Client: The target is the Brix domain-containing protein from Ignisphaera aggregans: MSKVIITTSRRPTKTSRKFVKILSMIIPNSLKITRGKYTINSLLLQALDLNAEKIIIVRNKKGNPGYIDVYSVDIANFTLSKLCNIKICGYKLVEDYKHIPINNQIILLEDNLSRIDLDEYTLTCIFKCFNINIVSSKFLCKDRNVLEVYIEKVNKNINNIYELSFKDCKGSLKGMVLKICPTKTIK

The starting nanobody, numbered sequentially, is: QVQLQESGGGLVQAGGSLRLSCAASEHLSGDAVLGWFRQAPGKEREFVAAITWDDGATYYADSVKGRFTISRDNAKRTQYLQMSSLKPEDTAVYYCAALDIDEDDDQITTKDYWGQGTQVTVSS

Co-folded model of the target and the binder:
């Protein structure tokens, strides 16, 4: 499983730094890097050093986390390519947000996947961002620490808003609940 | 458009030294990463070394650490790979590369440039 670097864009806020911290506890095999003095070229060198094939950058909008940009690192071709982004229109921390299982896997049940009314671009980006495994059952809960992701439409009106939530095997919410406002597939 | 030109390749005996140079035809943006790659016959191209244009931070593949040194001269738009203690397994075509990275108002764009390659042959 390849490592993932997670960081902020330039000029992060206290809010965006906390968001990235929690996101790095949810995403498997991830490492949060404080943006501070690091340029993009420094992040690329750190990706090489860590054998990380993916960099996730959280961009702000009006002082809050507004986008999650997913980049691939291809060392053999010396490229850093934007794969996709996810537009965020809100989040809230769950009650015990600091207690997320170490070495977690994120799963989505096949039965739940068929019920998601979300455009293919955004859904694919969520899968790439969170490294989601599609499974037929929660059998993995017998001997592994896993998070189950739920993707649910919040409002049936013209505002196309979805919530991503993560539950452990006991059904307890972990980390945060993300509100996603998908845009068109134009990057 | 940036063009990269390698020079300094050739035949050298094992244990010897060789210095590769790579000149860029025009200036890169300030956030560029420069690098060297190599490809031996029948193998995939592999990373050798990288250096950041602005502050000179370096990173090396394990197979060359302690033997190879990457450097750059910003005024000449040139990067160098000093190779020492050469082994026959260092025989390859060496490519210089540059990744021009531009981060403007939360947008990151990149453009990669590659040289045509220079042969390095290390005889026993």
């Amino acid at each position: 499983m390849s490592k993932v670097i997670i960081t902020t864009s330039r000029r992060p806020t206290k809010t965006s730094r906390k968001f990235v911290k929690i996101l790095s506890m949810i995403i498997p095999n991830s490492l949060k890097i404080t943006r501070g003095k690091y340029t993009i070229n420094s992040l690329l060198l750190q990706a090489l050093d860590l054998n990380a094939e993916k960099i996730i950058i959280v961009r702000n909008k009006k002082g809050n986390p507004g986008y999650i940009d997913v980049y691939s690192v291809d060392i053999a071709n010396f490229t850093l390519s934007k794969l996709c982004n996810i537009k965020i229109c809100g989040y809230k921390l769950v009650e015990d947000y600091k207690h997320i299982p170490i070495n977690n896997q994120i799963i989505l049940l096949e039965d739940n996947l068929s019920r998601i009314d979300l455009d293919e671009y955004t859904l694919t980006c969520i899968f790439k961002c969170f490294n989601i495994n599609i499974v037929s059952s929660k059998f993995l809960c017998k001997d592994r620490n896993v998070l189950e992701v739920y993707i649910e439409k919040v409002n049936k009106n013209i505002n196309n808003i979805y919530e991503l939530s993560f539950k452990d095997c006991k059904g307890s919410l972990k980390g945060m609940v993300l509100k996603i406002c998908p845009t068109k597939t134009i990057k | 458009q940036v063009q990269l030109q390698e020079s300094g390749g050739g035949l050298v005996q094992a244990g010897g030294s060789l210095r590769l140079s790579c000149a860029a035809s025009e200036h890169l943006s300030g956030d560029a990463v420069l690098g060297w790659f190599r490809q031996a016959p029948g193998k995939e191209r592999e990373f050798v070394a990288a250096i950041t244009w602005d502050d000179g931070a370096t990173y090396y593949a394990d197979s060359v650490k302690g033997r190879f040194t990457i450097s750059r001269d910003n005024a000449k738009r040139t990067q160098y790979l000093q190779m020492s203690s050469l082994k026959p397994e260092d025989t390859a075509v060496y490519y210089c590369a540059a990744l021009d990275i531009d981060e403007d108002d939360d947008q990151i764009t990149t453009k990669d440039y590659w040289g045509q390659g220079t042969q390095v042959t290390v005889s026993s």

Consultant: Every structure and binding outcome here is a prediction, with nothing measured.

Client: What is the expected outcome of E103F, in CDR3?

Consultant: Probably greatly diminished binding. Glu103 forms salt bridges with the target's Arg10 and Arg35 and lies against Ile40. With phenylalanine, no reliable complex emerges, likely because a neutral ring cannot replace that charge pairing.

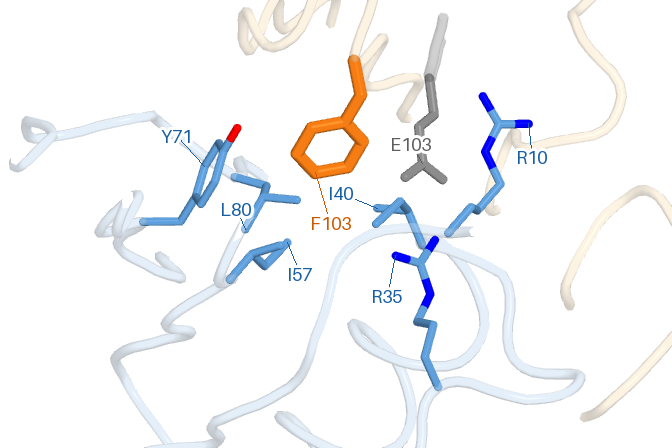
E103F overlaid on the earlier pose near Arg10, Arg35 and Ile40, with the old side chain gray, the new orange and target residues blue. These views use one predicted model apiece and draw its polar contacts as dashes; the text follows the consensus of the predictions, so the two can differ.

Client: Before I order L99I, also in CDR3, does it hurt binding?

Consultant: Yes, predicted binding suffers badly. Leu99 rests against Phe78 on a target strand, while the variant has no dependable placement. Isoleucine is similarly hydrophobic but branches nearer the backbone, so shape seems to matter.

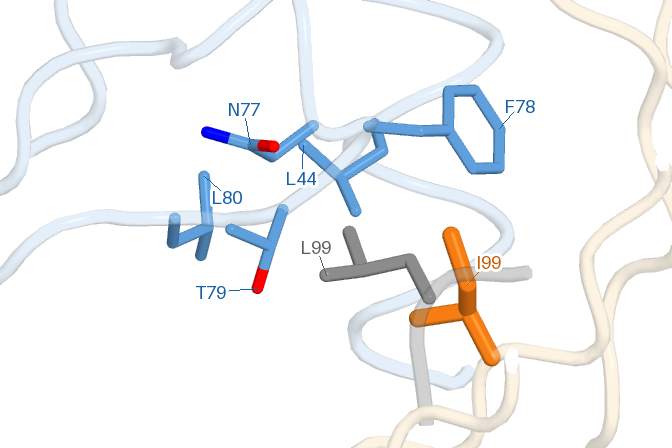
L99I beside the target's Leu44, Phe78 and Thr79.

Client: Does D31G/L99N bind better or worse than the working design?

Consultant: Far worse, in the prediction, with no trustworthy pose. Asp31 in CDR1 only grazes the target's Thr39 and Asn41, whereas Leu99 covers Phe78. Polar asparagine may suit that ring poorly, but neither substitution is isolated.

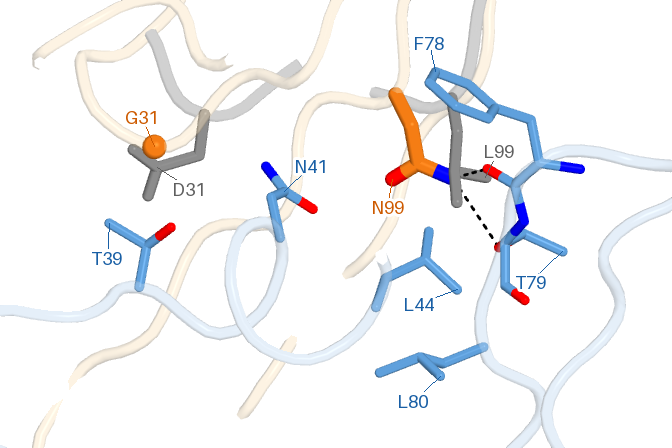
D31G/L99N near the target's Thr39, Asn41 and Phe78.

Client: What's the effect of I101L in CDR3?

Consultant: Negative, as modelled. Ile101 nestles against Ile40 and Asn41 on a target helix, and leucine leaves the docking uncertain. The fit presumably depends on isoleucine's branching.

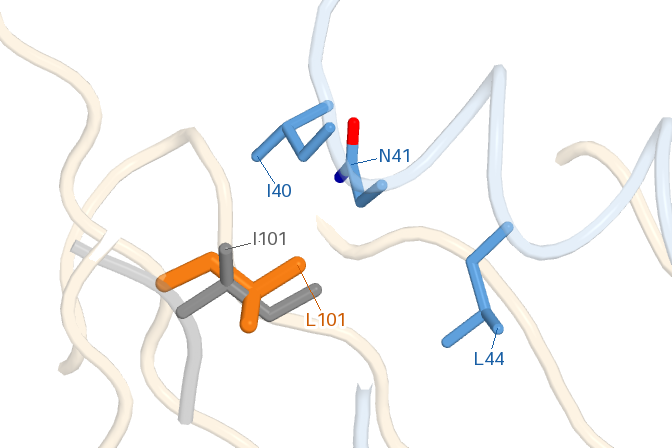
I101L beside the target's Ile40, Asn41 and Leu44.

Client: What should I expect from V33L, in CDR1?

Consultant: Probably improved binding. Val33 touches the target's Asn41, Leu44 and Phe78. Leucine keeps those and reaches Leu45, plausibly filling this largely hydrophobic patch better. This becomes the working design.

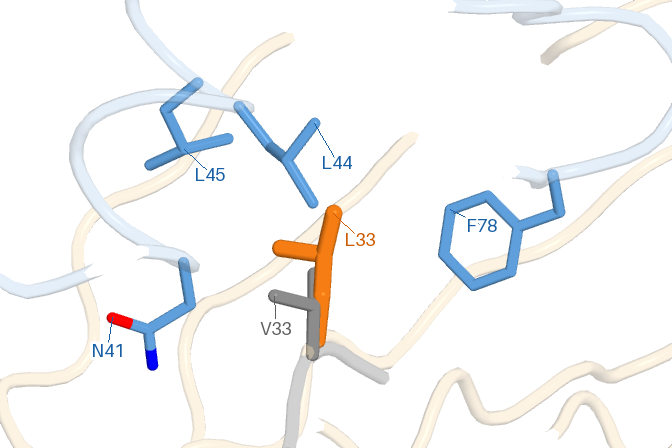
V33L among the target's Asn41, Leu44, Leu45 and Phe78.

Client: Would D31E hurt binding?

Consultant: No, it is predicted to help. Asp31 now makes a backbone hydrogen bond to the target's Asn41. Glutamate retains it, meets Thr39 and forms a salt bridge with Arg10, so the extra reach probably pays. It is carried forward.

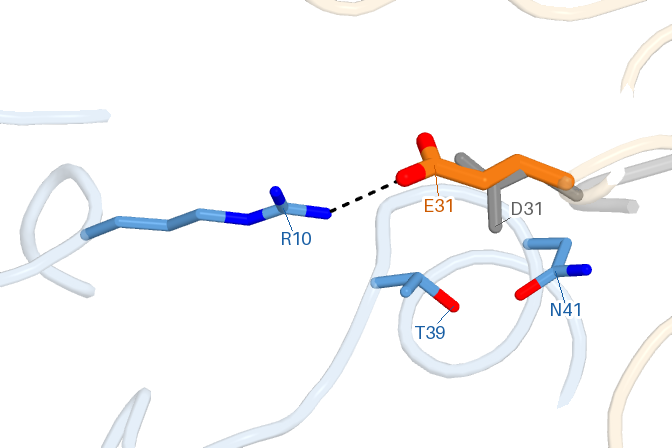
D31E with the target's Arg10, Thr39 and Asn41.

Client: Is E31Y/L99D better or worse than the working design?

Consultant: Much worse, by prediction, and no credible complex forms. Tyrosine gives up the charge pairing with the target's Arg10, while aspartate puts a charge where leucine covered Phe78. Either could be responsible.

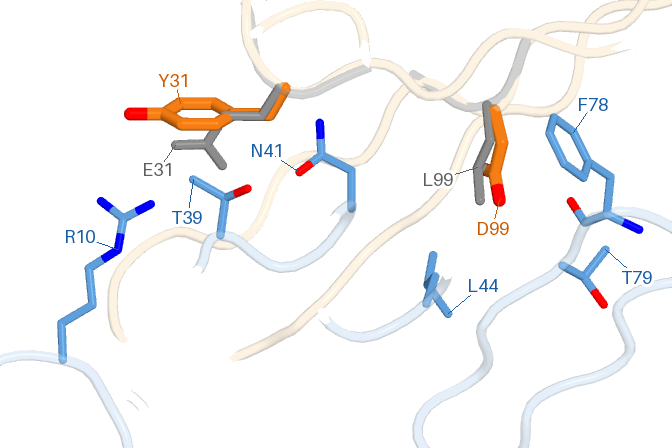
E31Y/L99D overlaid on the earlier pose near the target's Arg10, Thr39 and Phe78.

Client: What's the effect of D105E/D112T, both in CDR3?

Consultant: Positive, as computed. Asp105 has no consistent partner, but the longer glutamate forms a salt bridge with the target's Arg11. Asp112 only brushes Asn77 and Phe78, whereas threonine sits against Phe78 and hydrogen bonds to its backbone. The binder's Leu99 also gains contact with Leu44 and Thr79. Both substitutions join the working design, though the credit cannot be divided.

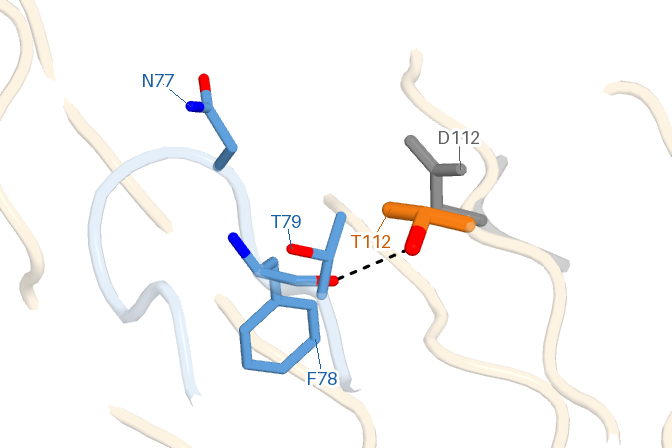
D112T beside the target's Asn77, Phe78 and Thr79.

Client: What is the likely outcome of W53L/I108V?

Consultant: Probably unchanged binding. Position 53 in CDR2 skims the target's Asn41 with either residue. In CDR3, Val108 keeps isoleucine's contacts with Ile40 and Tyr71 and adds a backbone hydrogen bond to Tyr71, while the binder's Leu99 loses Leu44. The working design stays.

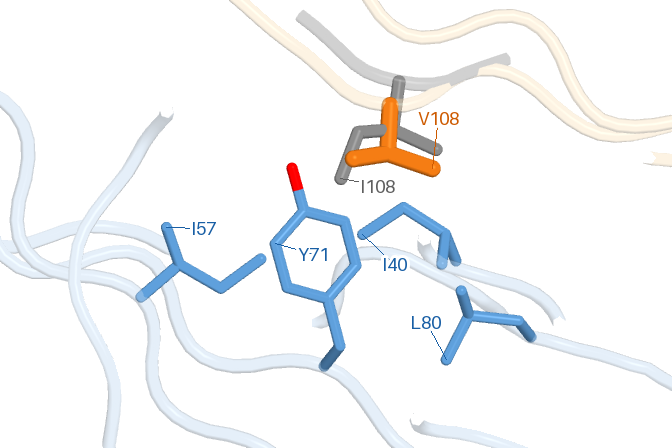
I108V near the target's Ile40 and Tyr71.

Client: Before I order E31L/T58F, does it hurt?

Consultant: No, the prediction is essentially neutral. Leu31 keeps the target's Thr39 and Asn41 but loses the Arg10 salt bridge, suggesting that bridge is dispensable here. Position 58 in CDR2 hardly meets Leu45 either way. Elsewhere, the binder's Asp106 gains contact with Arg59, while Leu99 loses packing against Leu44 and Glu103 against Arg10. Neither substitution is kept.

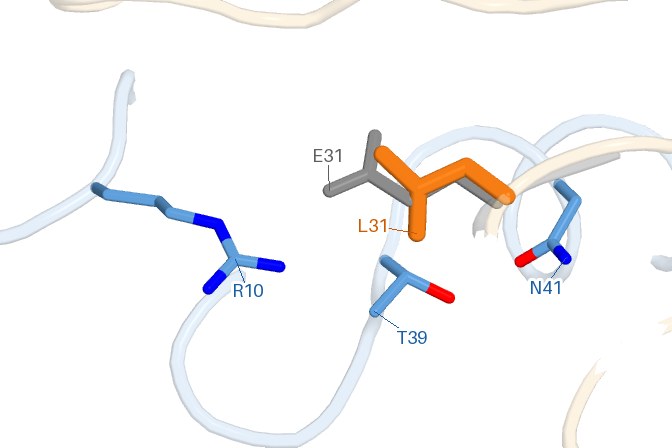
E31L with the target's Arg10, Thr39 and Asn41.

Client: Does E31Y/L33Y leave binding better or worse?

Consultant: Far worse, as modelled, without a reliable pose. Glu31 pairs with the target's Arg10, and Leu33 fits against Asn41, Leu44 and Phe78. Two bulky rings may crowd this surface, though neither can be blamed individually.

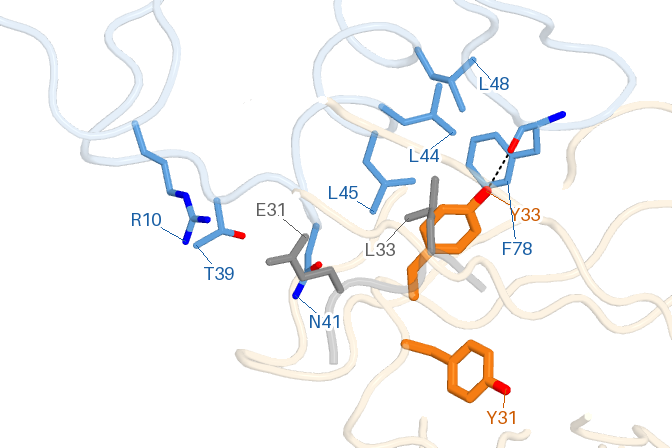
E31Y/L33Y near the target's Arg10, Asn41, Leu44 and Phe78.

Client: And the effect of A97D, at the base of CDR3?

Consultant: Negative, in the prediction. Both alanine and aspartate touch the target's Phe78, so the contacts alone don't explain it. Burying a charge against that ring is probably costly.

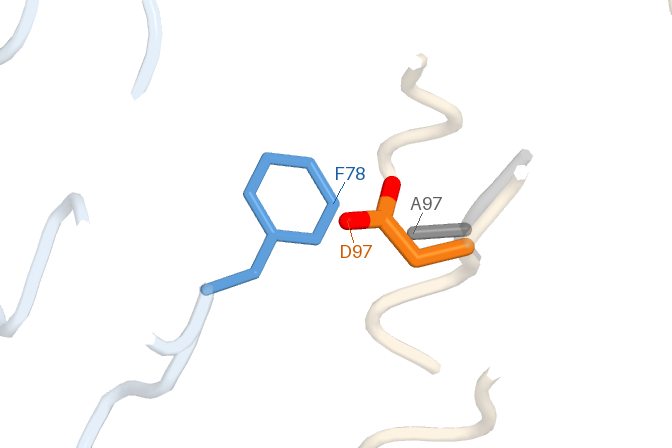
A97D beside the target's Phe78.

Client: What is expected from I108V alone?

Consultant: Probably unchanged binding. Valine again holds the target's Ile40 and Tyr71 and adds the backbone bond to Tyr71, while the binder's framework Arg45 gains a hydrogen bond to Ala76's backbone. Either branched side chain seems adequate, and Ile108 stays.

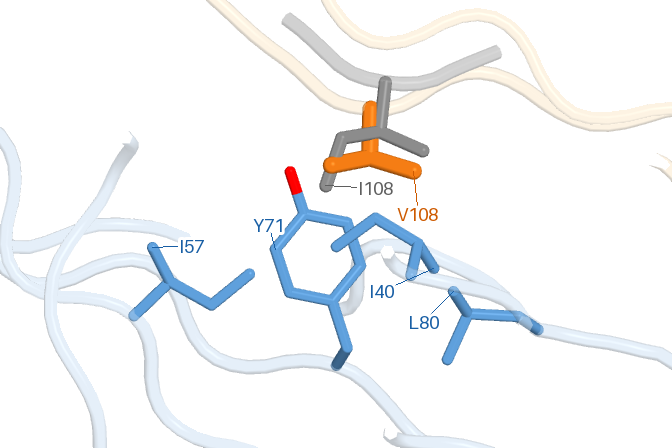
I108V with the target's Ile40, Ile57 and Tyr71.

Client: Does D55T/I108V hurt binding?

Consultant: No, it's predicted to be about neutral. Asp55 in CDR2 has only a glancing contact with the target's Ser42, and threonine has no consistent one. Val108 behaves as before, and the binder's Leu99 loses Leu44. The pair is not adopted.

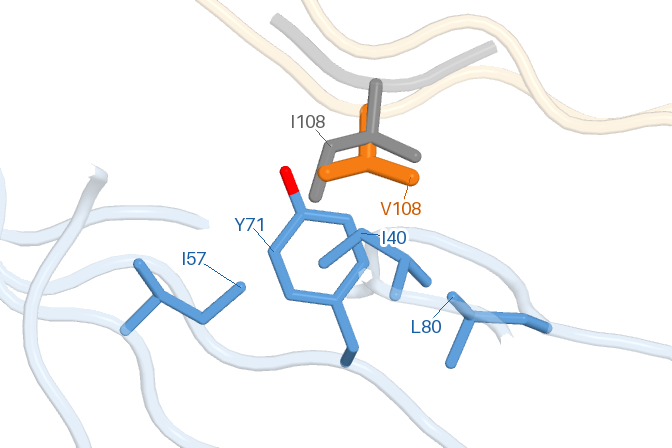
I108V near the target's Ile40, Tyr71 and Leu80.

Client: Is A57S/T110S better or worse than the working design?

Consultant: Neither; predicted binding looks about equal. Position 57 in CDR2 remains marginal to the target's Leu45. In CDR3, Ser110 keeps threonine's hydrogen bond to the Leu80 backbone but loses the packing there, while the binder's Ile101 gains Leu44. The hydroxyl may matter more than the methyl. The working design stands.

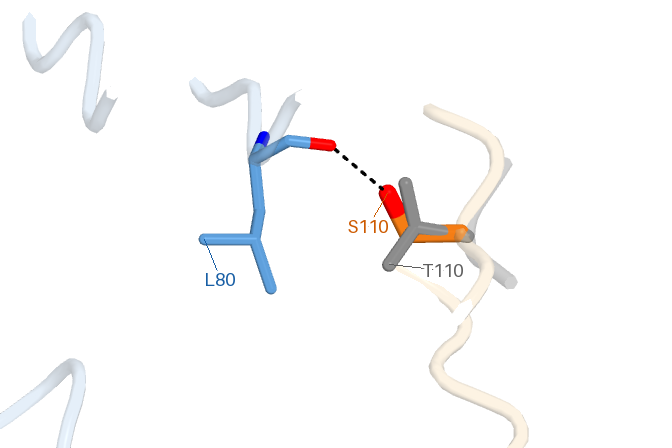
T110S beside the target's Leu80.

Client: Which design comes out best overall?

Consultant: The one carrying D31E/V33L/D105E/D112T, with a confidently modelled interface and far better predicted binding than the start: QVQLQESGGGLVQAGGSLRLSCAASEHLSGEALLGWFRQAPGKEREFVAAITWDDGATYYADSVKGRFTISRDNAKRTQYLQMSSLKPEDTAVYYCAALDIDEDEDQITTKTYWGQGTQVTVSS

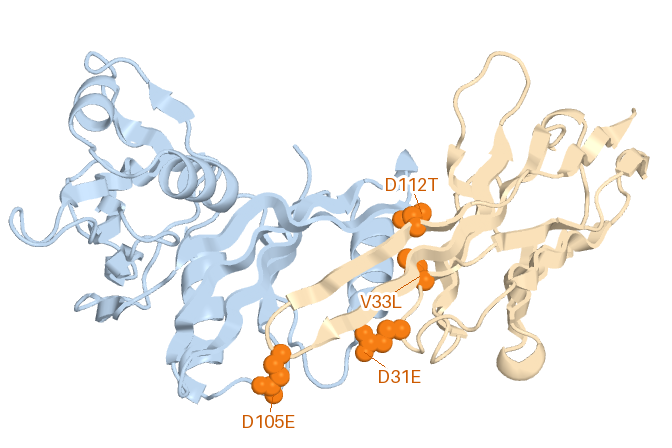
The final complex, with the target pale blue, the binder pale orange and side chains that differ from the start as orange spheres.

Client: What does this target want from a binder?

Consultant: The predictions favor closely fitted nonpolar side chains over the target's Ile40, Leu44 and Phe78: leucine at binder positions 33 and 99, isoleucine at 101, alanine at 97, and isoleucine or valine at 108. The framework's Phe37 and Trp114 also cover Phe78, though neither was varied.

Around that core, they favor glutamate at 103 for the target's Arg10 and Arg35, and glutamate over aspartate at 31, where leucine also appears tolerated. Glu105 facing Arg11 and Thr112 bonding to Phe78's backbone are favored as a pair, and a small hydroxyl side chain at 110 suits Leu80's backbone. Binder positions 53, 55, 57 and 58 look permissive.

They disfavor swapping leucine and isoleucine at 99 or 101, an aromatic replacement for Glu103, and a charge at 97. Polar residues at 99 and tyrosine at 31 or 33 also look risky, although that evidence comes only from paired substitutions.